Student: How can a binder grip a site where a greasy phenylalanine sits among glycines, which offer little but polar backbone? That is the problem posed by this bacterial NADPH-dependent FMN reductase-like domain-containing protein.

The target sequence is: MSNIIILSSSVRTGRNSDRVALYFKKYMEENNLANAEIVDLNVYQFPIFNERLKFQPNPAPQTLEFAEKIKSSDGIVIVTPEYNGGYPAALKNVVDLLYDEWHRKPTAIATVSNGGFGGTQVITSLQFSLWKMKAWTVPAMFPVPKVQYAFDEQGNATDKAATDKRADAFIKELLWCIEATNRMKS

The starting 92-residue minibinder is: MKEELEKLIEEGKRQKAVDIIMEYILEHGLYPMLGELAEHQEIINELYAFEDAVNTFMEIKAQGVSTEQALEKAKPYIDSEKIYEDLVKEFQ

Tutor: All structures and replacement effects here are inferred by computation rather than measured. Each candidate is made from the incumbent, the best design so far, and compared with it.

Student: Binder Glu51, in helix 4, lies against target Gly115 and Phe117 and hydrogen-bonds to the Gly116 backbone. Is Glu51→Leu predicted to make binding less effective?

Tutor: Yes, less effective. No reliable bound arrangement emerges. Leucine's side chain cannot make that hydrogen bond, which may explain the loss.

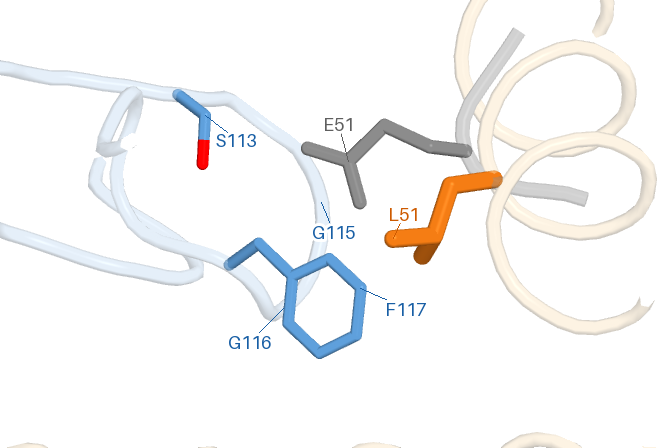
Glu51→Leu, with the old side chain gray, the new one orange, and target Gly115, Gly116 and Phe117 blue. Each close-up shows one of several predicted models, with close polar atoms joined by dashes; only those that persist from model to model count as bonds in the text.

Student: Binder Tyr48, in the same helix, rests on target Phe117 and Gln121. How should Tyr48→Ser rank?

Tutor: Below the incumbent in predicted binding. The binder's placement becomes uncertain; serine is probably too small to replace the ring's packing.

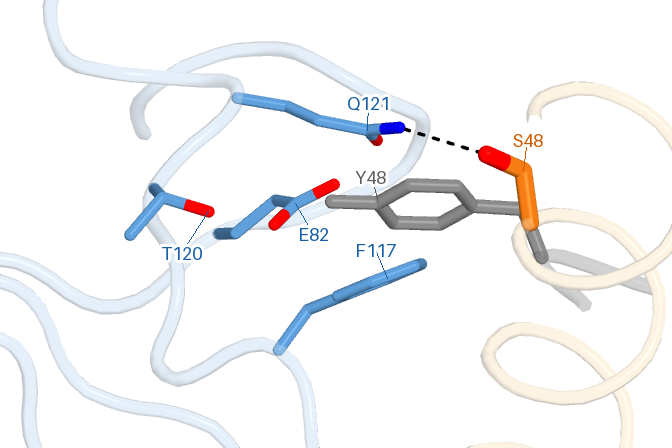
Tyr48→Ser beside target Phe117 and Gln121.

Student: Back at the target's glycine loop, can Glu51→Gln be regarded as beneficial?

Tutor: No, it is predicted to be detrimental, with no dependable pose. Glutamine keeps the length and can hydrogen-bond, so the missing negative charge may matter.

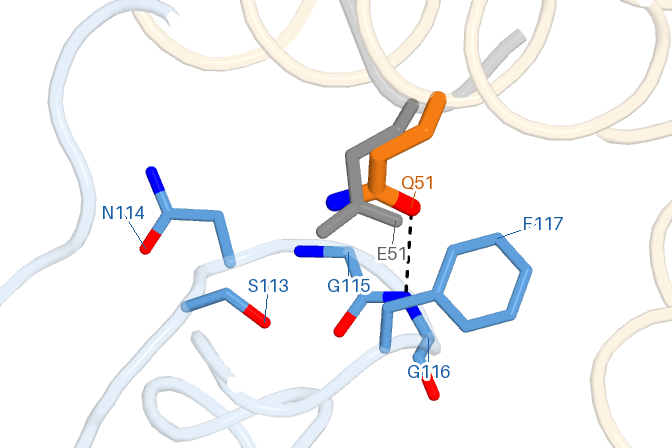
Glu51→Gln beside the target stretch from Ser113 to Phe117.

Student: Glu51 also touches target Phe117. Tell me whether Glu51→Phe gains or loses affinity.

Tutor: It loses predicted affinity, and the complex is poorly defined. A second ring apparently cannot compensate for the lost polar contact.

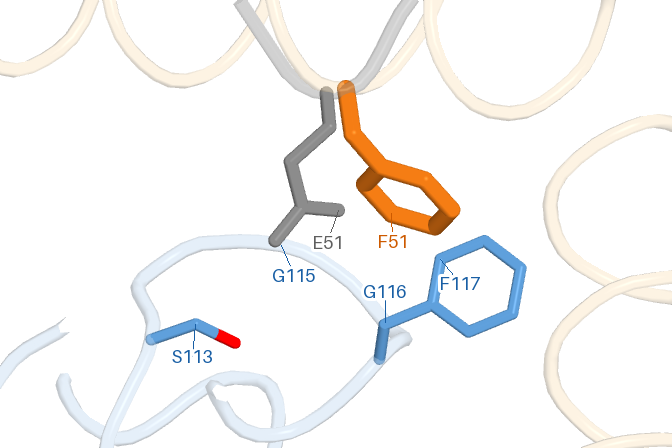
Glu51→Phe with target Gly115, Gly116 and Phe117.

Student: Binder Ile25, in helix 2, contacts target Met141. Does Ile25→Trp render the binder less effective?

Tutor: No, it is modelled as about equally effective. Tryptophan meets target Phe117 instead, perhaps trading one nonpolar contact for another. Ile25 stays.

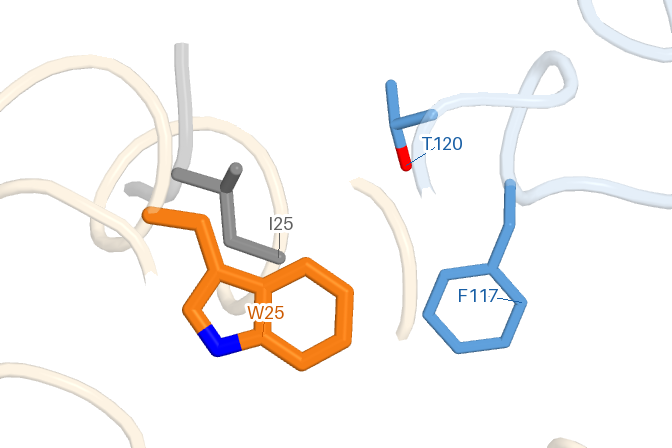
Ile25→Trp near target Phe117 and Thr120, with the old binder laid onto the new pose.

Student: Binder Gln15, also in helix 2, leans on target Lys146. Where does Gln15→Leu rank?

Tutor: Roughly level with the incumbent in computed binding, so it is not kept. Leucine only grazes target Gly116 and Lys146, suggesting that the original contact contributes little.

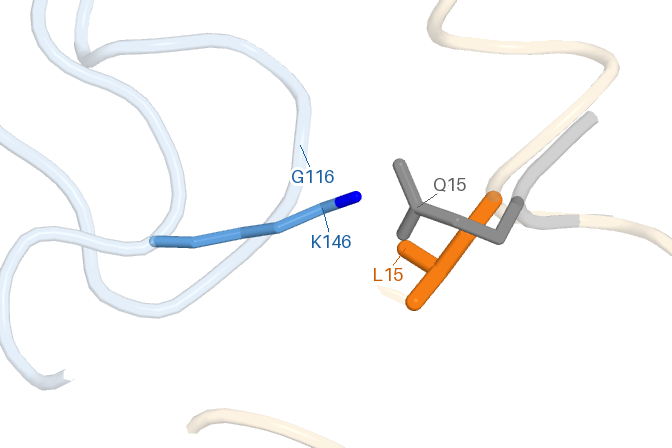
Gln15→Leu near target Gly116 and Lys146.

Student: Is Glu51→Tyr beneficial, putting a hydroxyl-bearing ring where the acid bonds to target Gly116?

Tutor: No, the prediction is unfavorable and gives no trustworthy pose. The long, rigid ring may hold its hydroxyl beyond the backbone partner.

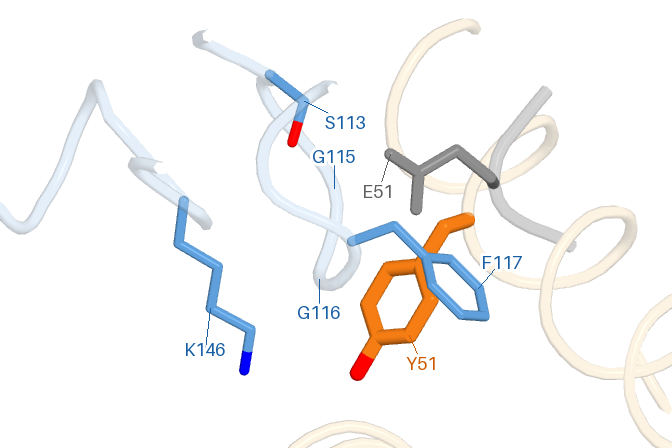
Glu51→Tyr with target Gly115, Gly116, Phe117 and Lys146.

Student: Binder Leu47, in helix 4, presses against target Phe117. Does Leu47→Pro gain or lose affinity?

Tutor: It loses predicted affinity, and no clear docking emerges. Proline lacks the backbone hydrogen a helix uses, so it probably disturbs the helix as well as the contact.

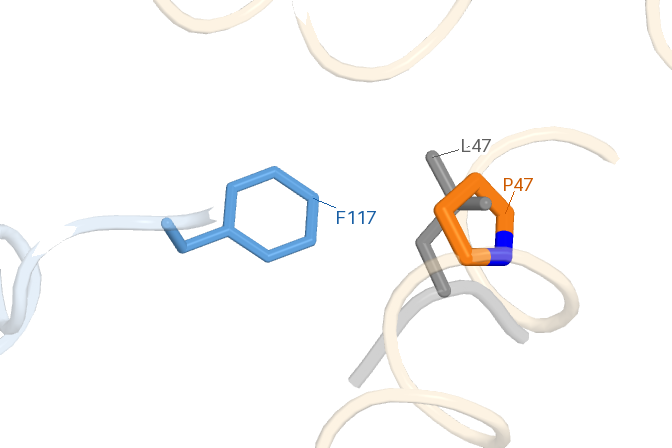
Leu47→Pro beside target Phe117.

Student: Does Leu47→Val, at that same Phe117 contact, make binding less effective?

Tutor: Yes, in the prediction, again without a reliable pose. Valine is nonpolar but shorter and less suited to helices, so reach and shape may both count.

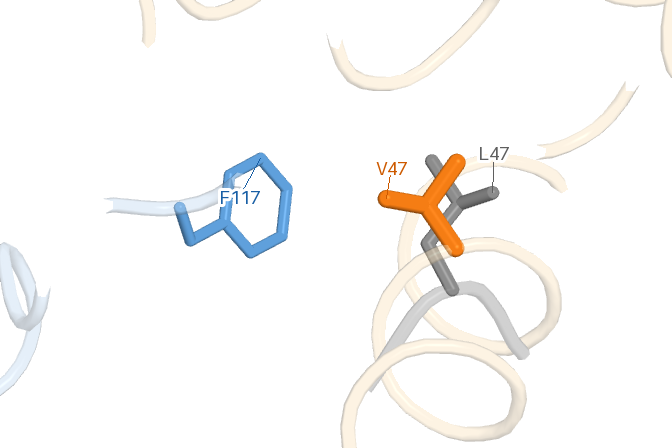
Leu47→Val beside target Phe117.

Student: How should Glu51→Asp rank, shortening the acid that bonds to target Gly116?

Tutor: Far above the starting design in predicted binding, and it becomes the incumbent. Asp51 retains that bond and the packing against target Gly115 and Phe117. Binder Asp19 gains a salt bridge to target Lys146, binder Met58 reaches target Tyr149, and binder Asn55 switches its hydrogen bond from target Asn114 to the Gly115 backbone. Binder Gln15 and Val54 lose their packing against target Lys146 and Asn114, respectively.

A carboxylate suits backbone amide hydrogens, and holding it on a side chain one carbon shorter plausibly lets the surrounding interface settle better.

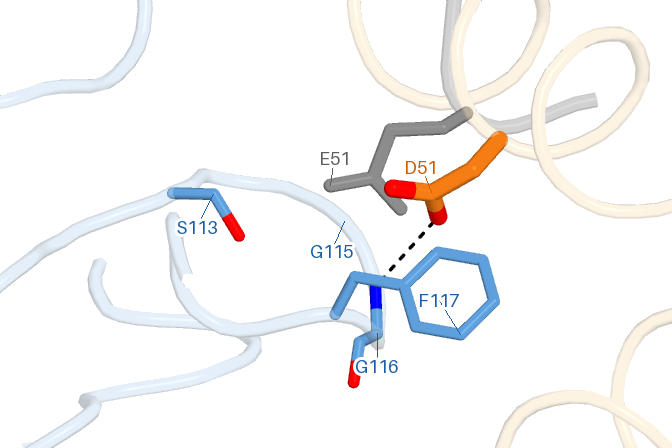
Glu51→Asp with target Gly115, Gly116 and Phe117.

Student: Binder Asn55, one helical turn along, now bonds to target Gly115. Can Asn55→Leu be considered beneficial?

Tutor: No, it is computed to be detrimental. Leucine touches target Asn114, but that packing apparently does not repay the lost backbone bond.

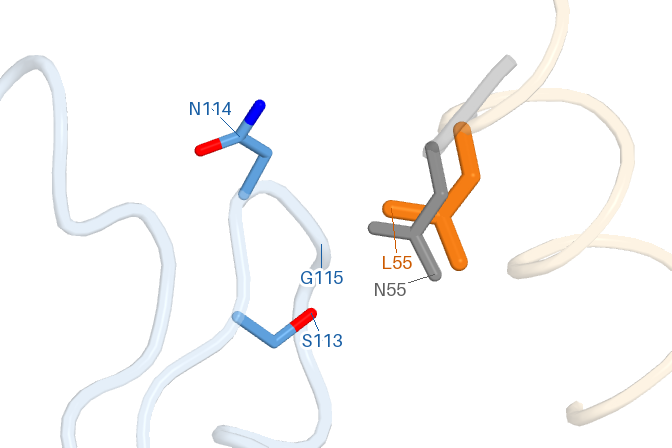
Asn55→Leu beside target Ser113, Asn114 and Gly115.

Student: Neighboring binder Val54 just brushes target Gly115. Does Val54→Arg gain or lose affinity?

Tutor: It loses modelled affinity. Arginine puts a positive charge near target Lys146, so repulsion is a likely cause. The binder also loses the Asp19 salt bridge, the Asn55 backbone bond and the contact of Met58 with target Asn114.

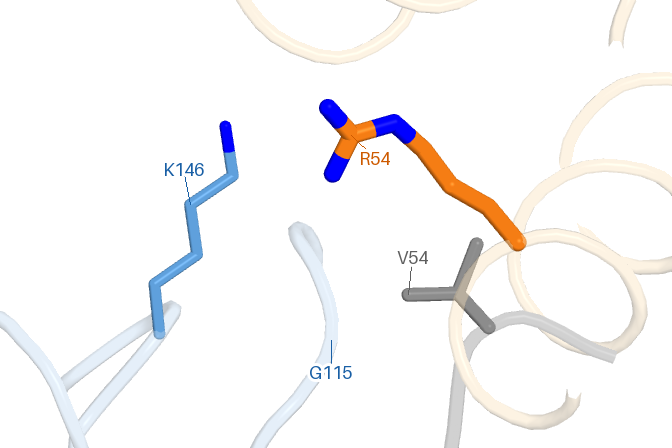
Val54→Arg near target Gly115 and Lys146.

Student: Binder Ile44, in helix 4, has no consistent contact with the target. Does Ile44→Leu render the binder less effective?

Tutor: No, it is predicted to be more effective, and Leu44 joins Asp51 in the incumbent. Leucine makes no consistent contact either, so the contacts do not explain the gain.

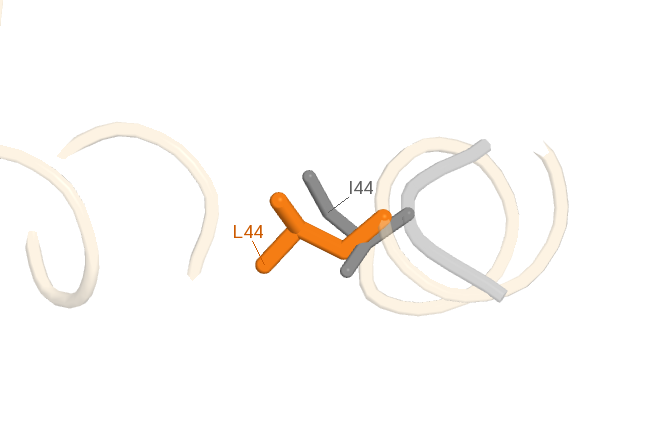
Ile44→Leu, with no target residue close enough to be drawn.

Student: Binder Phe91, in helix 6, starts out against target Tyr149 but has no stable contact in the incumbent. Where does Phe91→Tyr rank?

Tutor: About level in predicted binding, so Phe91 stays. Tyrosine skims target Lys146, and binder Asp19 loses its salt bridge, hinting that this bridge is dispensable.

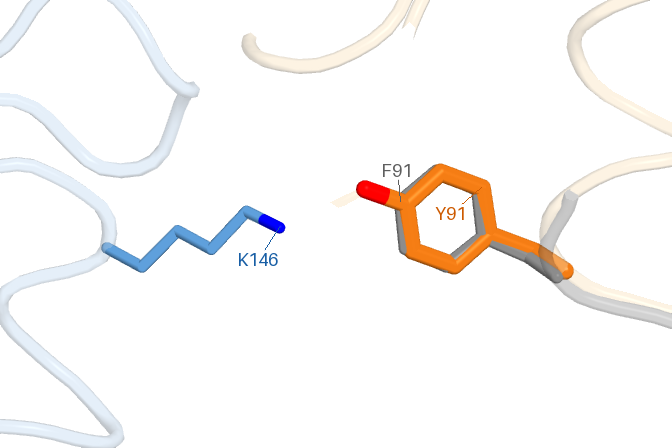
Phe91→Tyr near target Lys146.

Student: Binder Met58, in helix 4, sits against target Asn114 and Tyr149. Is Met58→Lys beneficial?

Tutor: No, it is predicted to be strongly detrimental. Lysine touches target Asn114 and bonds to its backbone, but abandons Tyr149. Putting a charge where a nonpolar side chain meets that ring probably costs more than the bond returns.

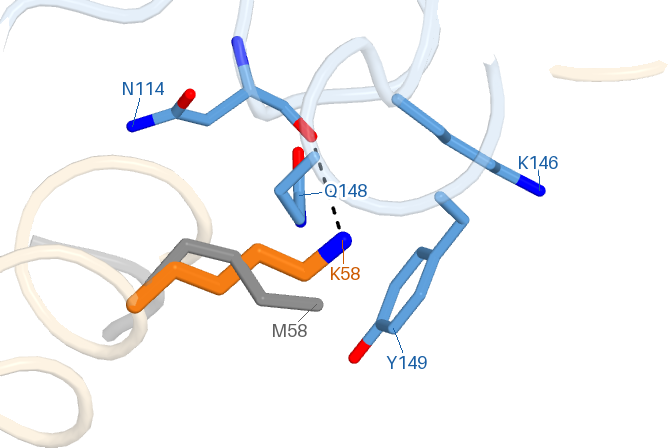
Met58→Lys with target Asn114, Gln148 and Tyr149.

Student: Binder Tyr48 still contacts target Phe117 and Gln121. With Asp51 and Leu44 present, does Tyr48→Ser gain or lose affinity?

Tutor: It loses a great deal of predicted affinity. Serine hydrogen-bonds to target Gln121 but no longer covers Phe117. Losses in both backgrounds suggest that the ring's bulk matters.

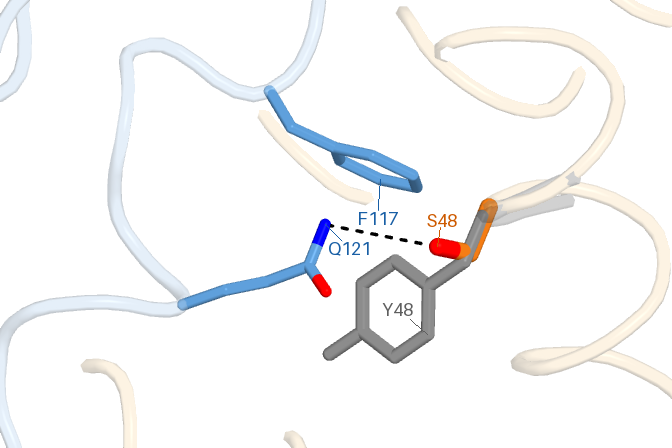
Tyr48→Ser with target Phe117 and Gln121.

Student: Binder Leu30, in helix 3, nestles against target Ile123 and Met141. Does Leu30→Gly make binding less effective?

Tutor: Yes, far less effective in the model. Glycine scarcely reaches Met141, although binder Tyr31 picks up contact with target Ile123. Removing the side chain likely leaves this greasy patch underfilled and may loosen the helix.

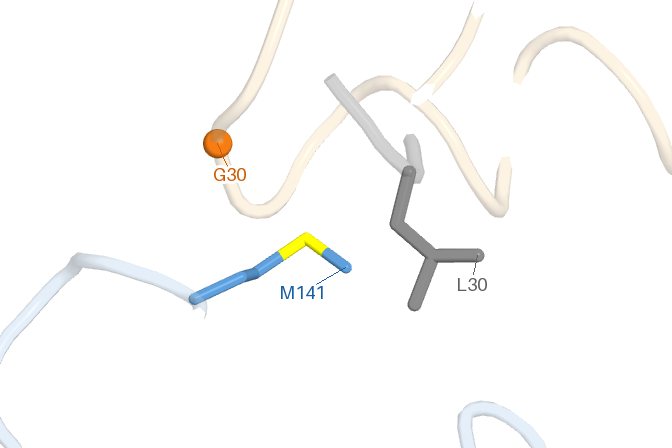
Leu30→Gly near target Met141, with the old binder laid onto the new pose.

Student: Returning to the contact with target Asn114 and Tyr149, how should Met58→Trp rank?

Tutor: Above the incumbent in predicted binding, and it is kept. Tryptophan retains both contacts and adds target Gln148, probably because its broad ring covers more of this surface.

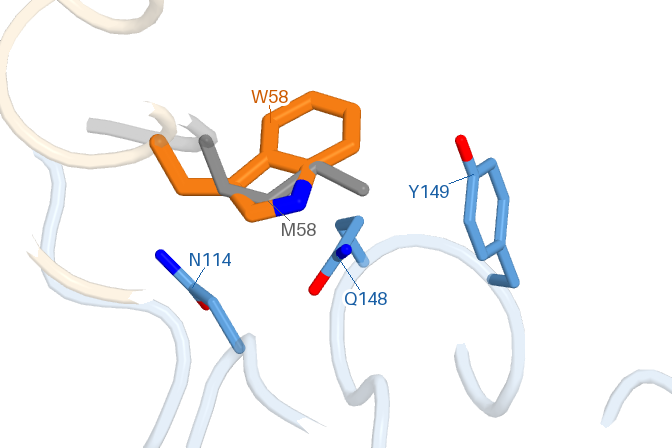
Met58→Trp with target Asn114, Gln148 and Tyr149.

Student: Which candidate is best overall?

Tutor: The one combining Ile44→Leu, Glu51→Asp and Met58→Trp. Its predicted binding is far better than the starting design's, and its interface is modelled with confidence.

Its sequence is: MKEELEKLIEEGKRQKAVDIIMEYILEHGLYPMLGELAEHQEILNELYAFDDAVNTFWEIKAQGVSTEQALEKAKPYIDSEKIYEDLVKEFQ

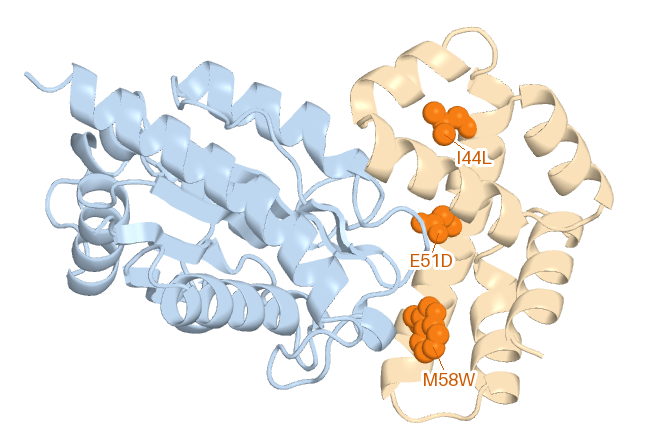
The final complex, with the target pale blue, the binder pale orange and side chains that differ from the start as orange spheres.

Student: What does this target want from a binder?

Tutor: The predictions favor short polar side chains along the target's glycine loop: binder Asp51 for the Gly116 backbone and Asn55 for that of Gly115. Around these they favor substantial nonpolar or aromatic packing, with binder Leu47 and Tyr48 on target Phe117, binder Leu30 on target Ile123 and Met141, and binder Trp58 across target Asn114, Gln148 and Tyr149. Leucine is preferred at binder position 44 for unclear reasons, while positions 15, 25 and 91 tolerate the replacements tried.

On the binder, the predictions argue against losing the acid at 51 or the hydrogen bond at 55, placing positive charge at 54 or 58, putting proline at 47, and shrinking the side chains at 30, 47 or 48.